A tyrosine on a strand, just past a short loop, is the landmark of this site on peptide methionine sulfoxide reductase from Jannaschia. The binder is an antibody Fv. All structures and shifts in binding described here are computed, and none has been checked by experiment.

Target sequence: MTDAETVSAALHDLPLGTFRTEVAGVDWIVTRTLFSRGASEKLVARALDGSDYISFNLYRLDRGPLLKPCEMPRAKVVAFMADLVQRR

Starting design: VH: QVQLVQSGAEVKKPGASVKVSCKASGYSSTTRAVNWMRQAPGQGLEWMGWINIRDRFTKYADKFQGRVTFTLDTSISTAYMELSRLRSDDTAVYYCARFPGSRNLKEYWGQGTLVTVSS VL: DVVMTQSPLSLPVTLGQPASISCRSSQSLSDELGIILLHWYLQKPGQSPQLLIYKLSNRYSGVPDRFSGSGSGTDFTLKISRVEAEDVGVYYCMQLFYLPWTFGQGTKLEIK

Predicted starting complex, target first:
């Protein structure tokens, strides 16, 4: 599975809107937003200690999902999503 | 108890670069970010950005993007801020700080480093 | 960028009287979880800023209970129930909700 496919699948297990969760011993606020009737979505997450954040768009295209981090490396987004899913 | 000790005051000419150090002494967690702020004489505080200690991911305020670099030397518990292509309006006291986290509610600020940019 | 606007910018106060400092954000800092990452700092003359109130209303360690923070949405307030001589300095609000993190322009508190 590509990184984009893994992240796309992990997103389906999350609530829409804003929720609080713990990731790697740190509390986070996460906001998941859908656009275009689910054809794209954005996730923004913020560490409550002010030490970190995650922001990315995911587009569901005919040829497969496309993962677009906003301001951080792709590997950072993938690691965060893996940690988030494992907490569940 | 943690203390953040910054390097001494610097006088620079326009166009030069400056590198300010921020050394943590005492016990400290490496899972926190180091934040950098500045304060021009007689003015308020301005956030410049942060560096995550664990993965070294940096966030720079847009105003400084392209001119500022944050680095770490974890072997000596020291963070650095380098600002290039200095201009007179970069004259300020520069602060490093560690903000409170979920488990550690303590906040630490360095004593400040005056950087003067003059012709 | 979220602009933080403080009022007043200069606050002369009689010793022992209450003081109130307003901070207004250009965007709402409230979310559906009710967590507001807004801090208050005091910078005493010749010193680094020191944290007074974090996450809207929580007093930092060692901060006297005469300091309190409150607010919602775009309007936030720091109150000092009885001003003491050691309270002299410049007060800043800071939001850590939207990047870039931004400070208010400061309120200079002084004893008349």
């Amino acid at each position: 599975m590509t990184d984009a496919e893994t992240v796309s699948a992990a997103l389906h297990d999350l609530p829409l809107g804003t929720f609080r969760t713990e990731v790697a011993g740190v509390d986070w606020i996460v906001t998941r937003t859908l656009f275009s009737r689910g054809a794209s979505e954005k996730l923004v997450a913020r560490a409550l200690d002010g030490s970190d954040y995650i922001s990315f768009n995911l587009y569901r295209l005919d040829r497969g999902p496309l993962l677009k981090p906003c301001e951080m490396p792709r590997a950072k987004v993938v690691a965060f999503m893996a940690d988030l899913v494992q907490r569940r | 108890q943690v203390q953040l000790v910054q390097s001494g005051a610097e006088v620079k000419k326009p166009g030069a670069s400056v590198k300010v150090s921020c050394k943590a002494s005492g016990y400290s967690s490496t899972t926190r970010a180091v934040n950098w702020m500045r304060q021009a004489p007689g003015q308020g505080l301005e956030w410049m950005g942060w560096i995550n200690i664990r993965d070294r991911f940096t966030k720079y305020a847009d105003k400084f993007q392209g001119r500022v670099t944050f680095t770490l030397d974890t072997s000596i518990s020291t963070a650095y801020m380098e600002l290039s292509r200095l201009r007179s309006d970069d004259t300020a006291v520069y602060y490093c700080a560690r903000f409170p986290g979920s488990r550690n509610l303590k906040e630490y600020w360095g004593q400040g480093t005056l950087v003067t940019v003059s012709s | 960028d979220v602009v933080m606007t403080q009022s007043p910018l200069s606050l002369p106060v009689t010793l022992g009287q209450p003081a109130s400092i307003s901070c207004r954000s250009s965007q709402s800092l409230s979310d559906e979880l009710g967590i507001i990452l807004l801090h208050w700092y005091l910078q005493k003359p010749g010193q680094s800023p020191q944290l007074l109130i974090y996450k809207l209303s929580n007093r930092y360690s060692g901060v006297p209970d005469r300091f309190s923070g409150s607010g919602s949405g775009t309007d936030f307030t720091l109150k000092i129930s009885r001003v003491e001589a050691e309270d002299v300095g410049v007060y800043y609000c800071m939001q850590l909700f939207y990047l870039p993190w931004t400070f208010g322009q400061g309120t200079k508190l002084e004893i008349k």

Numbering is sequential along each chain. Binder residues are marked heavy or light, and all others belong to the target. At the start, heavy Trp50 lies against Ser51, Asp52 and Tyr53, and light Leu99 also meets Tyr53. Heavy Asp55, Lys59 and Arg103 form salt bridges with the target's Lys76, Glu71 and Glu22, respectively, while light Leu33 covers Thr18, Phe19 and Arg20.

The first step combines heavy W50V with light L37R and L99Y, and it ranks far worse than the start. No reliable complex emerges. Valine probably cannot cover the surface that tryptophan does, but the three substitutions cannot be judged separately.

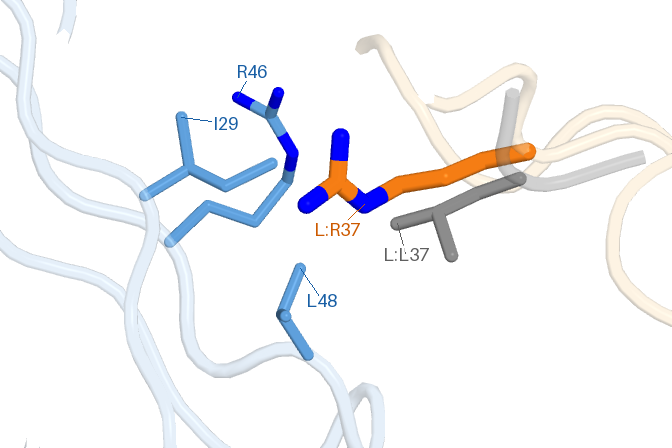
Light L37R, overlaid on the earlier pose, with the old side chain gray, the new one orange and the target's Ile29, Arg46 and Leu48 blue. The close-ups each come from a single predicted structure, whose polar contacts are dashed; only those that persist from model to model count as bonds in the text.

Heavy S102E is predicted to improve binding and becomes the running best. Serine only grazes Val26, Asp27 and Asp49, whereas the longer glutamate rests against Asp27 and Leu48. Heavy Arg103 also gains a salt bridge to Asp27, although light Ile35 loses Arg20. The added reach and new charge pair plausibly outweigh that loss.

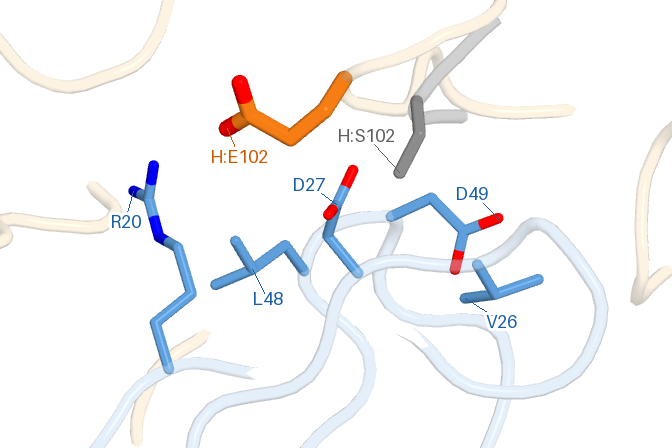
Heavy S102E with Arg20, Val26, Asp27, Leu48 and Asp49.

Heavy R103K ranks about the same and is not kept. Arginine pairs with Glu22 and Asp27, which lysine hardly reaches. The contacts do not explain why losing those bridges costs so little.

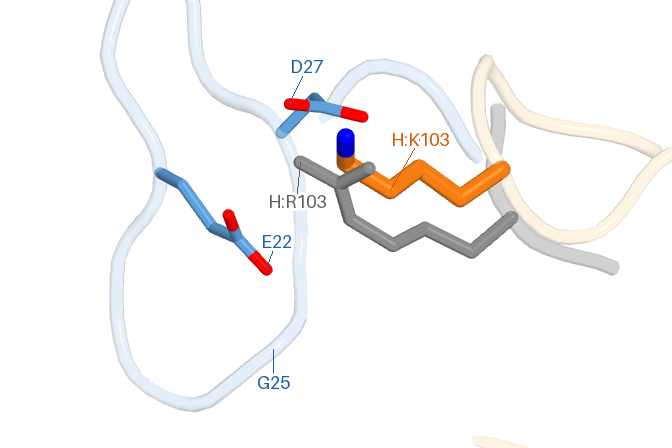
Heavy R103K beside Glu22, Gly25 and Asp27.

Heavy K59R and F99N with light L37M give a poorer predicted binder. Heavy Arg59 keeps the Glu71 bridge and adds Tyr53, heavy Asn99 hydrogen-bonds to the backbone of Asp49 and Gly50, and light Met37 still meets Leu48. However, heavy Asn52 loses its bond to the Ser51 backbone. New contacts evidently need not make a better design.

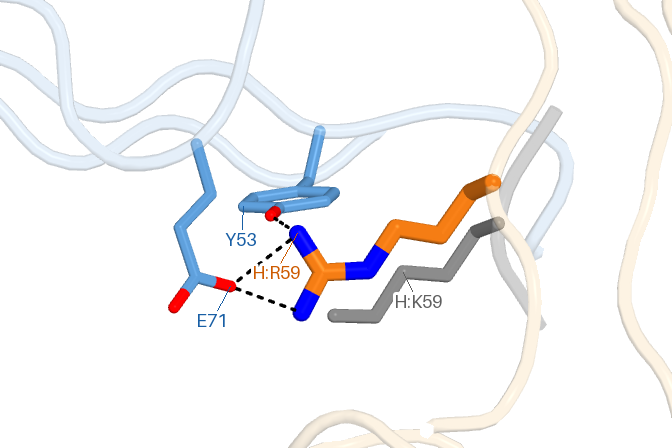
Heavy K59R with Tyr53 and Glu71.

Heavy R103K returns alongside light L33Q and F97R, and the variant comes out far behind in the prediction. It cannot be placed with confidence. Since the lysine is tolerated alone, suspicion falls on the light chain, where a hydrophobic contact turns polar and a positive charge is introduced near Arg46.

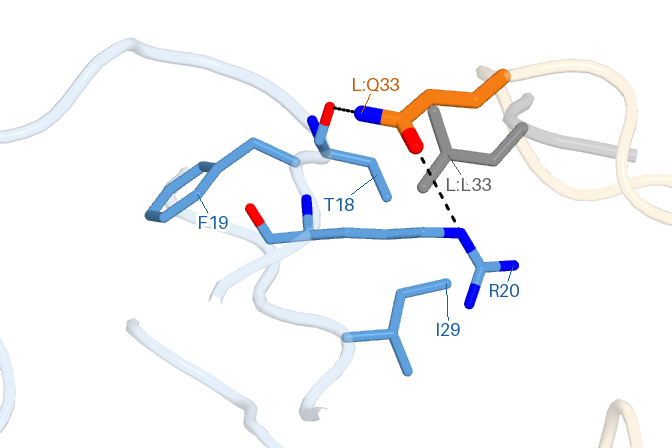
Light L33Q with Thr18, Phe19, Arg20 and Ile29.

Light F97K alone leaves the ranking essentially unchanged and is set aside. The backbone hydrogen bond from this position to Arg46 disappears, and lysine finds no lasting partner. Heavy Trp50 gains a bond to the Ser51 backbone, which may compensate.

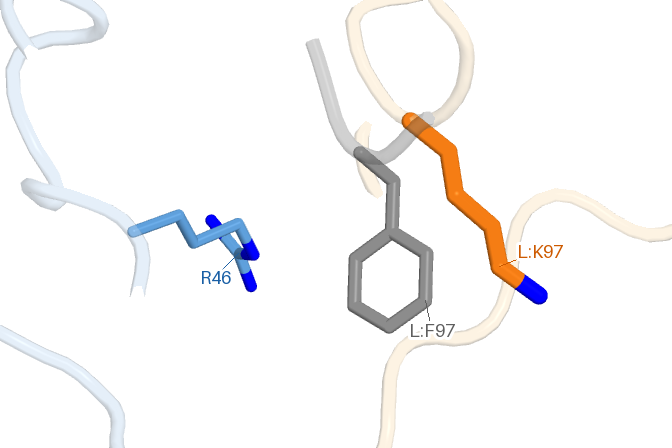
Light F97K beside Arg46.

With heavy P100I, the design is more likely to bind, by the model, and the substitution joins heavy S102E in the running best. Isoleucine, like proline, only brushes Leu48 and Asp49. The gains lie elsewhere: light Phe97 settles against Arg46, and light Trp101 hydrogen-bonds to the Gly50 backbone. Removing proline's backbone constraint may let the neighbouring loops seat better.

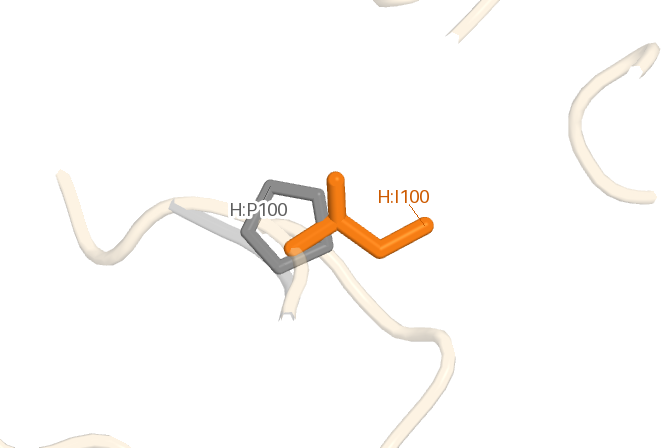
Heavy P100I, with no target residue near enough to draw.

Heavy E102Y is predicted to impair binding. In the running best, the glutamate now forms a salt bridge with Arg20 as well as lying against Asp27 and Leu48. Tyrosine retains only Asp27, suggesting that aromatic bulk is no substitute for the charge pair.

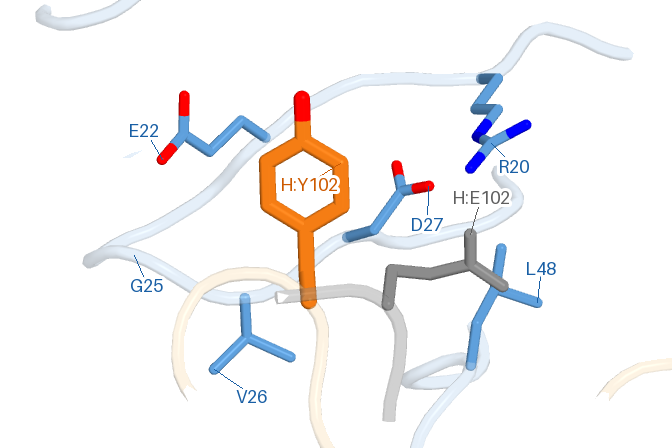
Heavy E102Y among Arg20, Glu22, Asp27 and Leu48.

Heavy F99L and G101S with light E32D rank worse. Heavy Ser101 gains packing against Asp49, but heavy Leu99 makes no stable contact and light Asp32 scarcely reaches Thr18. Heavy Glu102 also loses its packing against Arg20 and Leu48 and sits near the like-charged Asp27, so a disturbed heavy CDR3 is a possible cause.

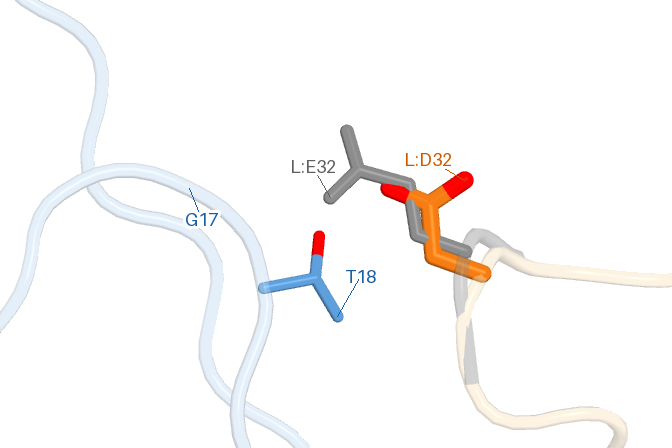
Light E32D near Gly17 and Thr18.

Heavy N52S with light L33W and L99P is far less likely to bind, by the model. There is no dependable pose to inspect. Serine may be too short for the asparagine's bonds to Ser51 and Asp52, tryptophan may crowd the strand around Phe19, and proline may reshape the loop facing Tyr53.

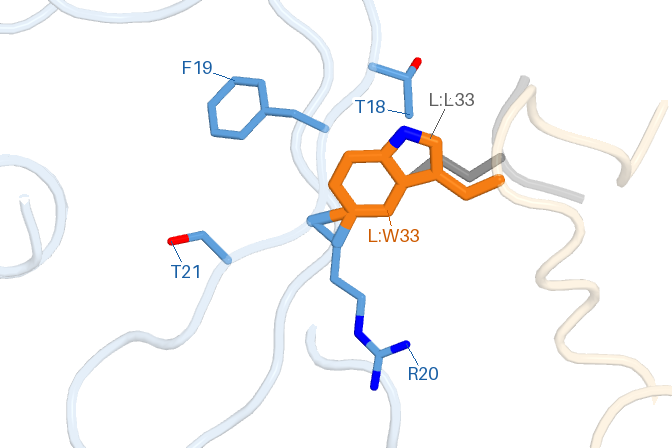
Light L33W with Thr18, Phe19, Arg20 and Thr21.

Heavy A33N, W50T and R103N together make a far poorer predicted binder, with no settled placement on the target. The set alters packing partners of Ser51 and removes the charge facing Glu22 and Asp27, and any of these changes could contribute.

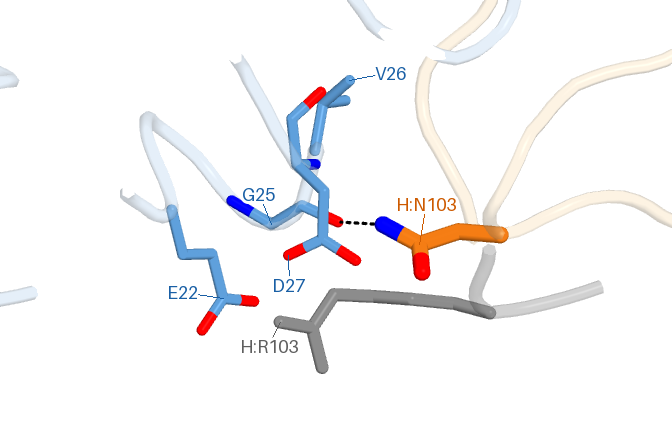
Heavy R103N with Glu22, Gly25, Val26 and Asp27.

Heavy E102Q comes out behind in the prediction. Glutamine is nearly the size of glutamate but neutral, and like tyrosine it keeps Asp27 while losing Arg20 and Leu48. With serine also ranking below glutamate, the simplest inference is that this position benefits from negative charge as well as reach.

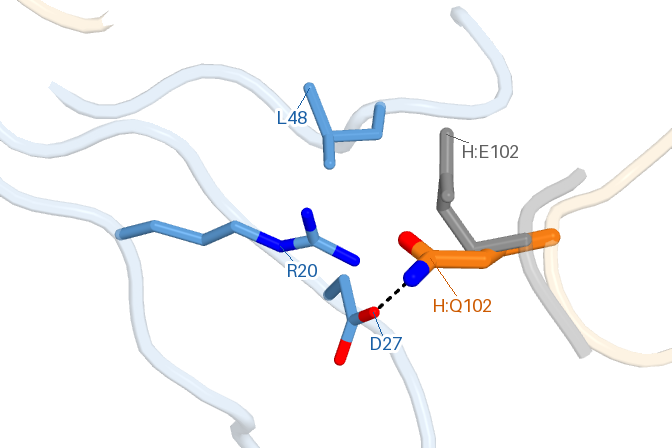
Heavy E102Q beside Arg20, Asp27 and Leu48.

The next step, heavy G101Y with light L33D and L99I, ranks far worse. The model finds no convincing arrangement. A large ring replacing glycine near Asp49 could cause crowding, and aspartate is a poor stand-in for a packed leucine, but neither idea is tested alone.

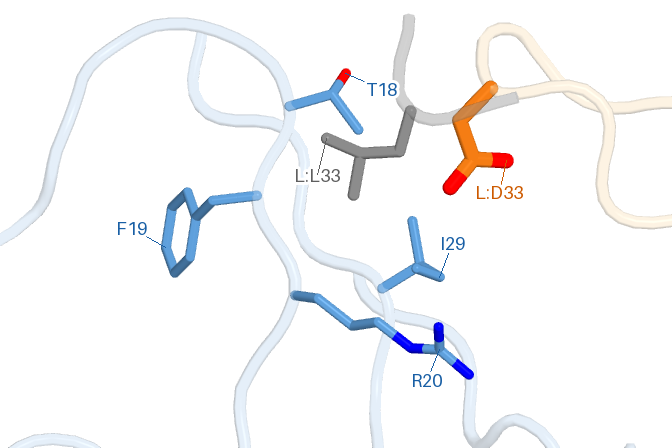
Light L33D with Thr18, Phe19, Arg20 and Ile29.

Light E32F comes out about level in the prediction and is not carried forward. Phenylalanine leans on Thr18 as glutamate does, so this contact does not appear to require a charge.

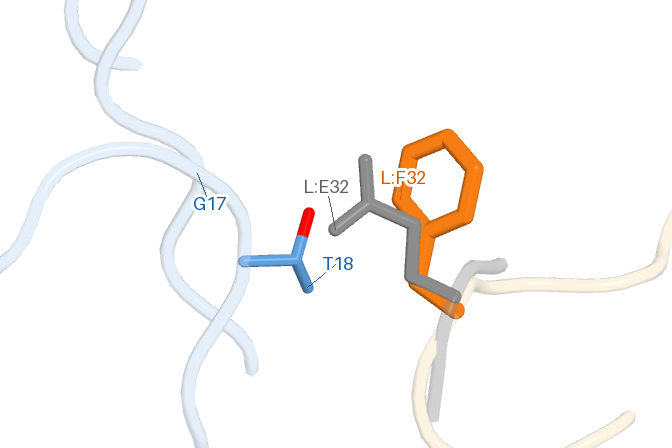
Light E32F near Gly17 and Thr18.

Light Y98R is predicted to make little difference to binding, and the tyrosine stays. A marginal contact with Arg46 gives way to two positive charges close together. The flexible side chains may be solvated well enough to soften the repulsion.

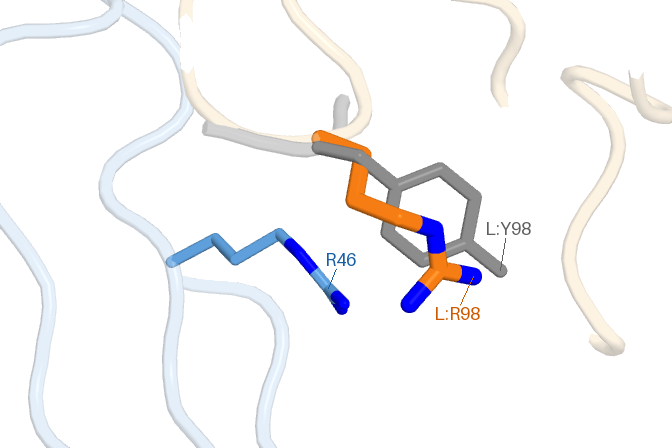
Light Y98R beside Arg46.

Heavy A33V and W50L with light F97L are predicted to impair binding severely, and no trustworthy pose results. Light position 97 has already tolerated lysine, which points tentatively to the heavy substitutions, both facing Ser51.

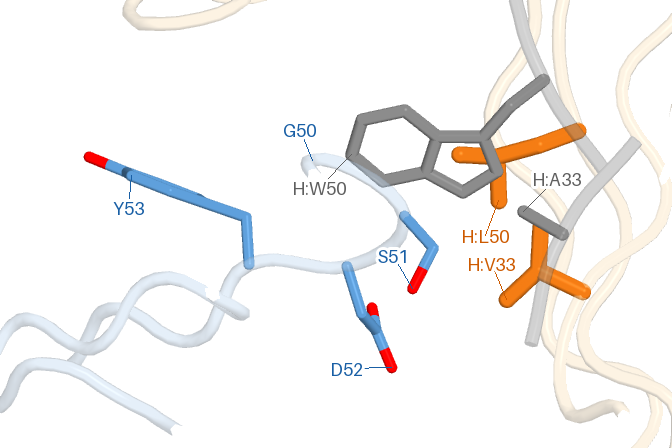
Heavy W50L and A33V with Gly50, Ser51, Asp52 and Tyr53.

Heavy R32G and L105K with light E32D come out far ahead in the prediction, and all three enter the running best. Glycine gives up the arginine's bond to the Ala24 backbone and most of its contact with Val26. In exchange, heavy Thr31 meets Val26 and heavy Arg54 meets Ala24, as though removing a long side chain lets its neighbours approach. Light Asp32 adds a hydrogen bond to Thr18, while heavy position 105 has no persistent target contact before or after. No single substitution can take the credit, and light E32D has also appeared in a losing set.

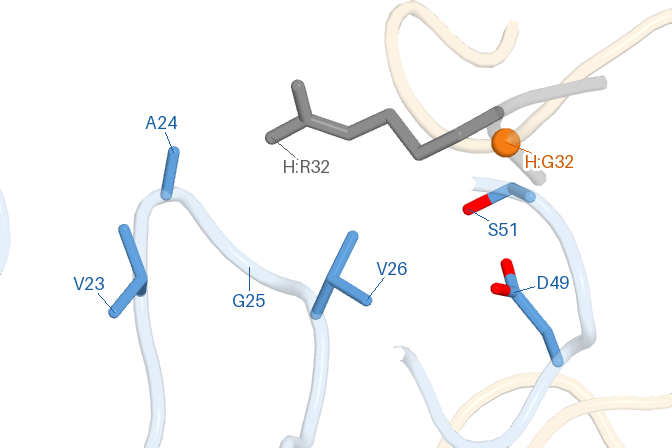
Heavy R32G among Ala24, Val26, Asp49 and Ser51.

Heavy A33V and R54Y with light D32S rank far worse and are discarded. The binding geometry is too uncertain to read. Tyrosine cannot reproduce the salt bridge from heavy Arg54 to Asp83, valine may crowd Ser51, and serine may engage Thr18 less well.

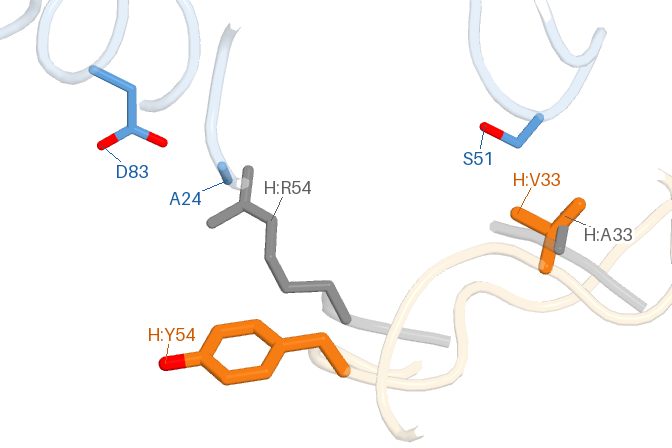
Heavy R54Y and A33V, overlaid on the earlier pose, with Ala24, Ser51 and Asp83.

The best design overall carries heavy R32G, P100I, S102E and L105K, plus light E32D. It is a far better predicted binder than the start, and its interface is modelled with confidence.

Final design: VH: QVQLVQSGAEVKKPGASVKVSCKASGYSSTTGAVNWMRQAPGQGLEWMGWINIRDRFTKYADKFQGRVTFTLDTSISTAYMELSRLRSDDTAVYYCARFIGERNKKEYWGQGTLVTVSS VL: DVVMTQSPLSLPVTLGQPASISCRSSQSLSDDLGIILLHWYLQKPGQSPQLLIYKLSNRYSGVPDRFSGSGSGTDFTLKISRVEAEDVGVYYCMQLFYLPWTFGQGTKLEIK

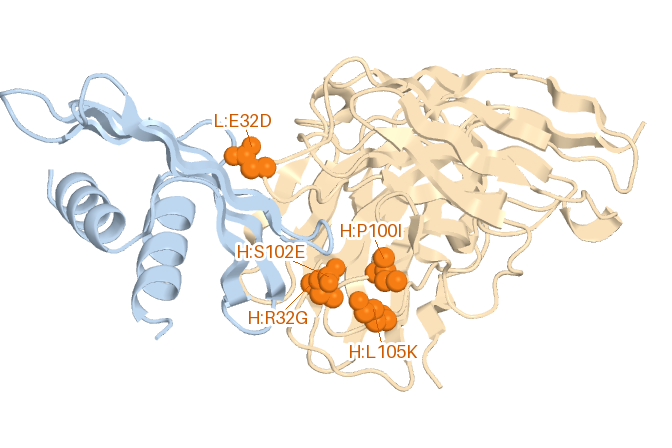
The final complex, with the target pale blue, the binder pale orange and the changed side chains as orange spheres.

The predictions favor keeping a close fit around the target's Gly50 to Tyr53: a small heavy Ala33, a broad aromatic heavy Trp50, a hydrogen-bonding heavy Asn52, and hydrophobic light Leu99 and Trp101. Light Leu33, Ile35 and Leu37 supply further nonpolar packing against the target's Phe19, Ile29 and Leu48. Complementary charges surround this core, with heavy Arg54 facing Asp83, heavy Asp55 facing Lys76, heavy Lys59 facing Glu71 and heavy Arg103 facing Asp27.

The clearest individual preferences are glutamate at heavy 102, within reach of Arg20, and isoleucine over proline at heavy 100. Heavy Gly32, heavy Lys105 and light Asp32 are favored as a set. Heavy 103 tolerates lysine, and light 32, 97 and 98 each accept a quite different side chain.

The predictions argue against neutralizing heavy Glu102, enlarging heavy Ala33, or replacing heavy Trp50, light Leu33 or light Leu99. Every variant that changes one of the last four ranks far worse, although each of those variants carries other substitutions too.